The target is an HPt domain-containing protein from Bacteroidota.

Target sequence: MHHSPDALAGFSLYLKGKVSDSIKSALDSWGLVVYSGDSFQEDVHYDLVIEKDQIPMKDSDSIFQFLSDNFPPVPAVRADEKAINLLYKDMPELILEVNTLAKASLQEDLEVLRSANDLDVTASILHKMKTTLAHIGYIGLQSEVVAWERIWKHGQGQSSRFENWTDHKDSLLSRISAVEELL

Starting binder: DDEKNLKKIEKMLEFMEDYMKYILPDDDFSELSRKVLEKLEKILQKLLREWLRKIRRRRRERRR

All structures here are computer models, and every effect on binding is predicted by scoring them rather than measured.

What happens when the binder takes K8E and Y19F? Both sit in its first helix, where K8 grazes the target's E93 and Y19 rests on the target's H135 and hydrogen-bonds to it. The candidate ranks worse, with no reliable pose, so the starting design remains the incumbent. Phenylalanine lacks the hydroxyl for that bond, and glutamate would put a negative charge near E93. Either could be responsible.

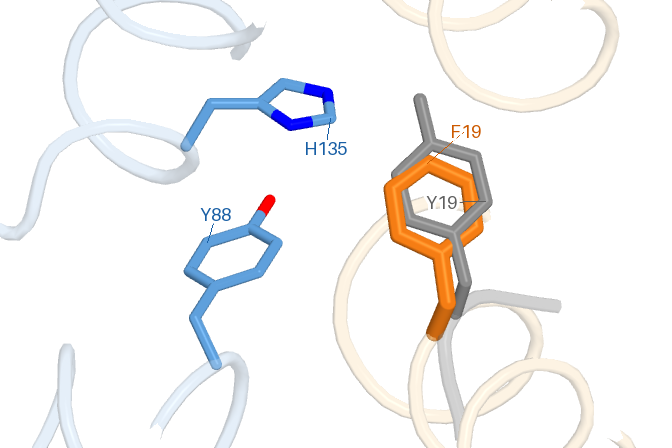
Y19F beside the target's Y88 and H135, with the old side chain in gray, the new one in orange and target residues in blue. Dashes in these pictures mark polar contacts in a single prediction; the discussion ignores those that don't recur across predictions.

How does the binder respond to D27G and L40A? D27, in the loop between its helices, hydrogen-bonds to the target's T131, while L40 in the second helix leans on the target's L94. Predicted affinity is higher, and both mutations carry forward. G27 only brushes T131 and A40 makes no lasting contact, but the binder's D28 now hydrogen-bonds to the target's H127, and its K11 reaches the target's K89 and M91. The binder's E14 and D18 also no longer sit close to the target's like-charged D90. A flexible loop and a smaller side chain may let the helices settle more comfortably.

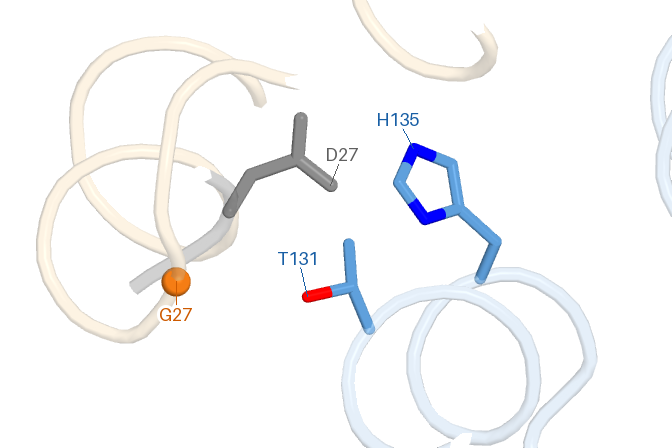
D27G near the target's T131 and H135.

What about F15L with S33Y? The binder's F15 lies against the target's L87, Y88 and L94, and its S33 skims the target's T131 and H135. This candidate is far inferior by the score and is dropped. It cannot be placed with confidence, but leucine may underfill the hydrophobic patch, or tyrosine may crowd position 33.

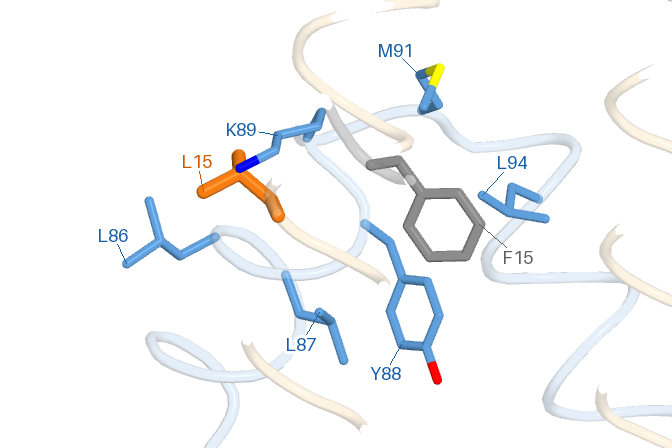
F15L laid onto the incumbent's pose, among the target's L87, Y88, M91 and L94.

And if the mutations are F15V and Y19R? These replace the binder's rings on the target's L87, Y88 and L94 patch and on its H135. The result is a predicted loss, leaving the incumbent in place. The pose shifts: V15 holds no steady contact, and R19 forms a salt bridge with the target's D90 while sitting near its positive K89. The binder's M16 and M20 move onto the target as K11 and M12 lose M91. The rings probably help fix how the first helix lies.

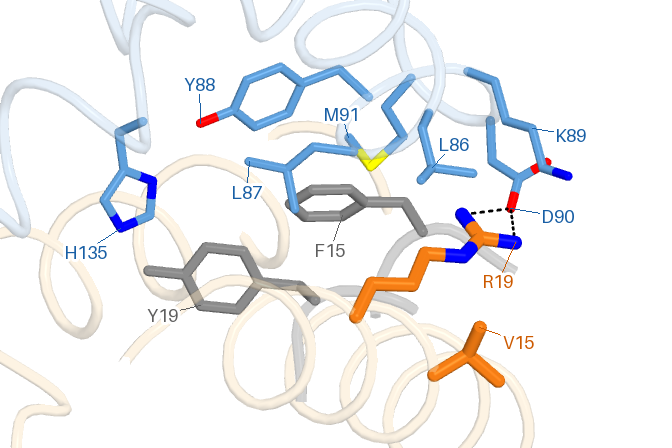
F15V and Y19R with the target's L87, Y88, K89, D90 and H135.

Where do F15W and L32F lead? Besides F15 on its hydrophobic patch, this changes the binder's L32, which touches the target's L101, T132 and H135 from the second helix. The pair is expected to enhance affinity and becomes the incumbent. W15 covers the target's Y88, D90, M91 and L94 and hydrogen-bonds to the L87 backbone, using a ring NH that phenylalanine lacks. F32 keeps leucine's contacts and adds the target's V98, A102, S105 and T131. Both larger rings seem to fill available space, though their contributions cannot be separated.

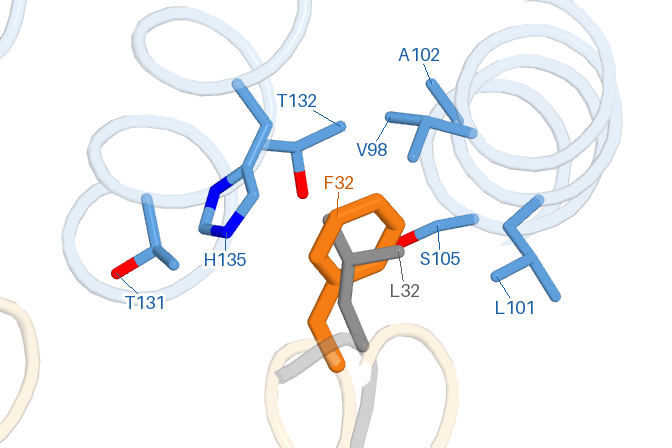
L32F among the target's V98, L101, A102, S105, T131, T132 and H135.

What comes of Y19M and A40Y? The binder's Y19 still hydrogen-bonds to the target's H135, and its A40 now nestles against the target's M91 and L94. Predicted affinity is much lower, no convincing pose emerges, and neither mutation is kept. Methionine gives up both ring and hydroxyl, while tyrosine may be too bulky for alanine's place.

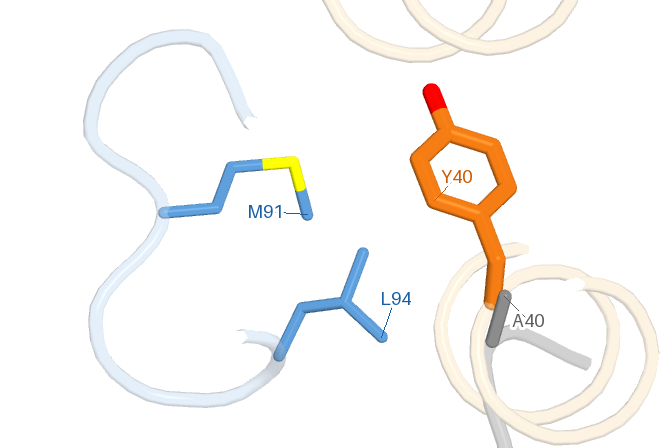
A40Y beside the target's M91 and L94.

How do K35V and I43Y fare? In the binder's second helix, K35 lies on the target's L101, and I43 on its E93 and L94. The candidate ranks far worse and is set aside without a trustworthy pose. Valine is shorter than lysine and less suited to a helix, and tyrosine may not fit where isoleucine does.

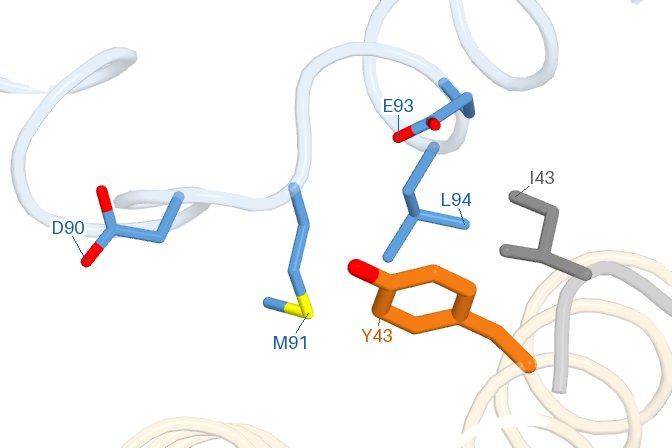
I43Y near the target's D90, M91, E93 and L94.

What do W15N and A40Q do? The binder's W15 spans the target's surface from L87 to L94, and its A40 shares M91 and L94. A large predicted loss follows, so the incumbent stays. The binding geometry is uncertain, but polar amides are plausibly poor partners for this greasy surface, and asparagine offers little of tryptophan's area.

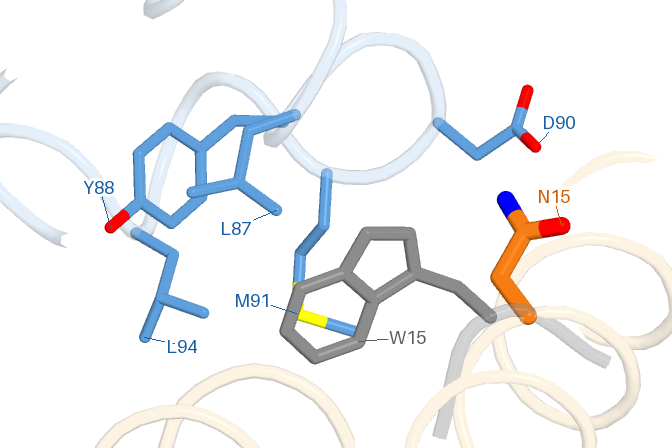
W15N laid onto the incumbent's pose, with the target's L87, Y88, D90, M91 and L94.

What is the effect of K39L with A40M? The binder's K39 lies along the target's L101 and makes a salt bridge with its E97, next to A40 on the target's M91 and L94. This pair is expected to reduce affinity sharply and is discarded. L39 touches the target's L94, E97 and L101 but cannot form the salt bridge, and M40, despite its length, only grazes L94. Added hydrophobic bulk apparently does not make up for the lost charge pair, though methionine may carry its own cost.

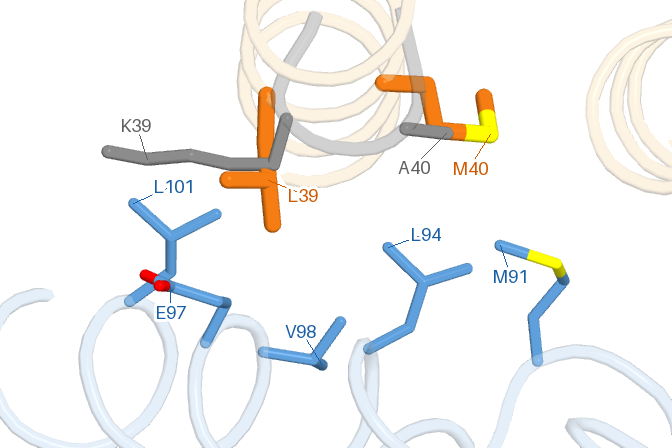
K39L and A40M facing the target's M91, L94, E97, V98 and L101.

How about F32Y and V36L? The binder's F32 sits between the target's V98-to-S105 stretch and its T131, T132 and H135, while the binder's V36 touches V98. The candidate is inferior by the score, and the incumbent holds. Y32 hydrogen-bonds to the V98 backbone but loses S105 and T131, and L36 adds the target's L101. The extra bulk may unsettle a close fit by more than the new bond repays.

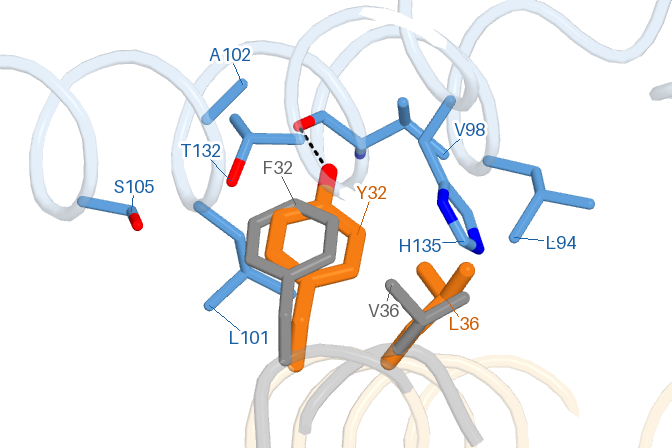
F32Y and V36L with the target's V98, L101, A102, S105, T132 and H135.

What follows from F32L and A40T? The first restores leucine at the binder's site on the target's L101, T132 and H135, and the second alters its contact with the target's M91 and L94. The candidate ranks much worse, lacks a dependable pose and is not kept. Leucine served in earlier incumbents, so suspicion also falls on threonine, which is branched, polar and less comfortable in a helix.

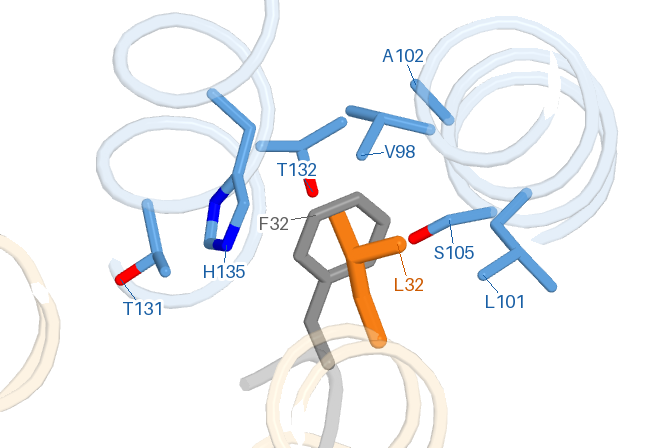
F32L among the target's V98, L101, A102, S105, T131, T132 and H135.

How does the first helix take M12L and L13Q? The binder's M12 touches the target's M91, while L13 has no persistent target contact. This is a predicted gain, and both join the incumbent. L12 keeps M91 and Q13 stays out of the interface. The binder's K11 regains the target's K89 and M91 and hydrogen-bonds to the K89 backbone, while the salt bridge from its K8 to the target's E93 disappears. A small adjustment of the helix may be involved, but the contacts do not clearly explain the result.

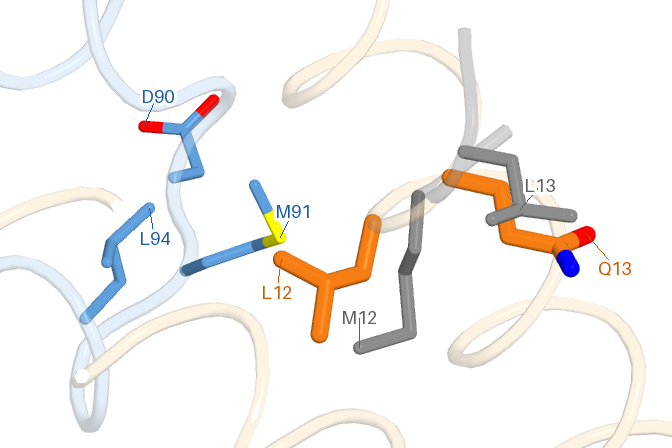
M12L and L13Q near the target's D90, M91 and L94.

What if V36L comes with A40R? The binder's V36 rests on the target's V98, and its A40 now just brushes the target's L94. Predicted affinity is far lower, with no credible pose, and both are dropped. Arginine would bring a long, charged side chain to a hydrophobic spot, and leucine may add crowding.

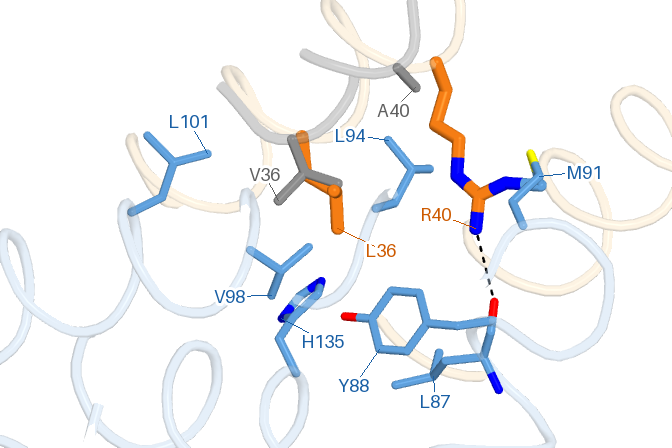
V36L and A40R with the target's M91, L94, V98 and L101.

What becomes of the binder with E14S and F32T? Its E14 forms a salt bridge with the target's K89, and its F32 contacts the target's L101, A102, S105, T132 and H135. The score puts this candidate far below the incumbent, which stands. No pose is well supported, but serine removes the charge and threonine probably leaves much of the ring's space empty.

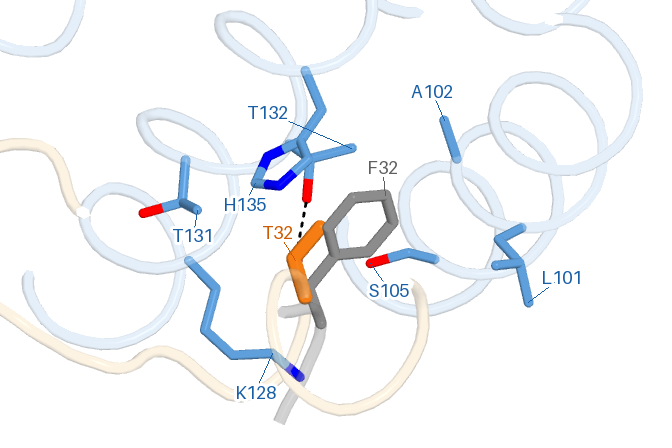
F32T among the target's L101, A102, S105, T131, T132 and H135.

How do S33K and K39R compare with the incumbent? The binder's S33 hardly reaches the target's T131 and H135, while its K39 pairs with the target's E97 and lies on L101. The candidate ranks better, and both mutations are kept. K33 now lies against T131 and H135, R39 preserves lysine's contacts and salt bridge, and the binder's I43 adds E97. Lysine's reach and arginine's broader charged group may each help.

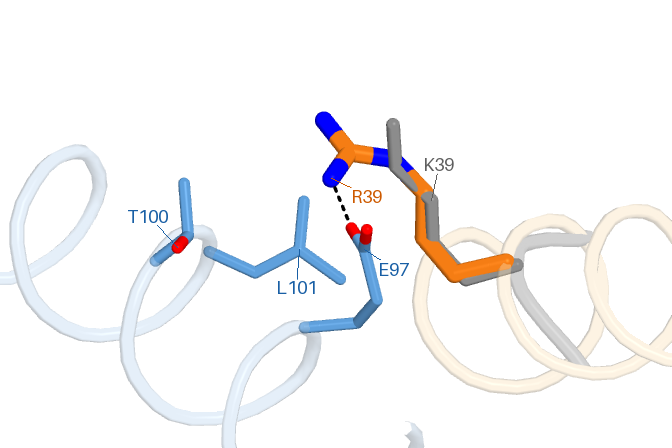
K39R beside the target's E97, T100 and L101.

That candidate is the best overall, with a confidently modelled interface and a predicted affinity far above the starting design's.

Final binder: DDEKNLKKIEKLQEWMEDYMKYILPDGDFSEFKRKVLERAEKILQKLLREWLRKIRRRRRERRR

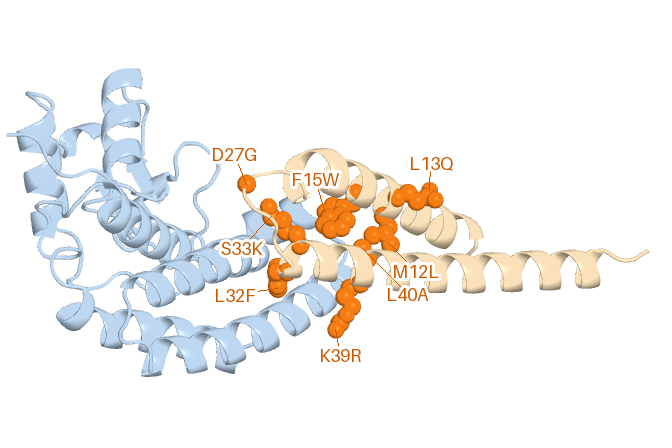
The final complex, with the target in pale blue, the binder in pale orange and side chains that differ from the start as orange spheres.

What does this target want from a binder? Mutations came in pairs, so single-position preferences are inferences, but the predictions favor aromatic anchors. These are tryptophan at binder position 15 on the target's L87-to-L94 patch, phenylalanine at 32 between the target's L101 and H135, and tyrosine at 19 hydrogen-bonding to H135. The binder's L12, V36 and I43 add hydrophobic contact, and its K11, K33 and K35 lay long side chains along the surface. The predictions also favor complementary charges: acids at binder positions 14 and 18 for the target's K89, and a base at 39 for its E97.

The favored design stays small at binder positions 27 and 40, and every candidate that replaces A40 ranks far worse. The predictions argue against enlarging that residue or V36, shrinking the aromatic anchors, and giving up the tyrosine hydroxyl at 19 or the positive charge at 39.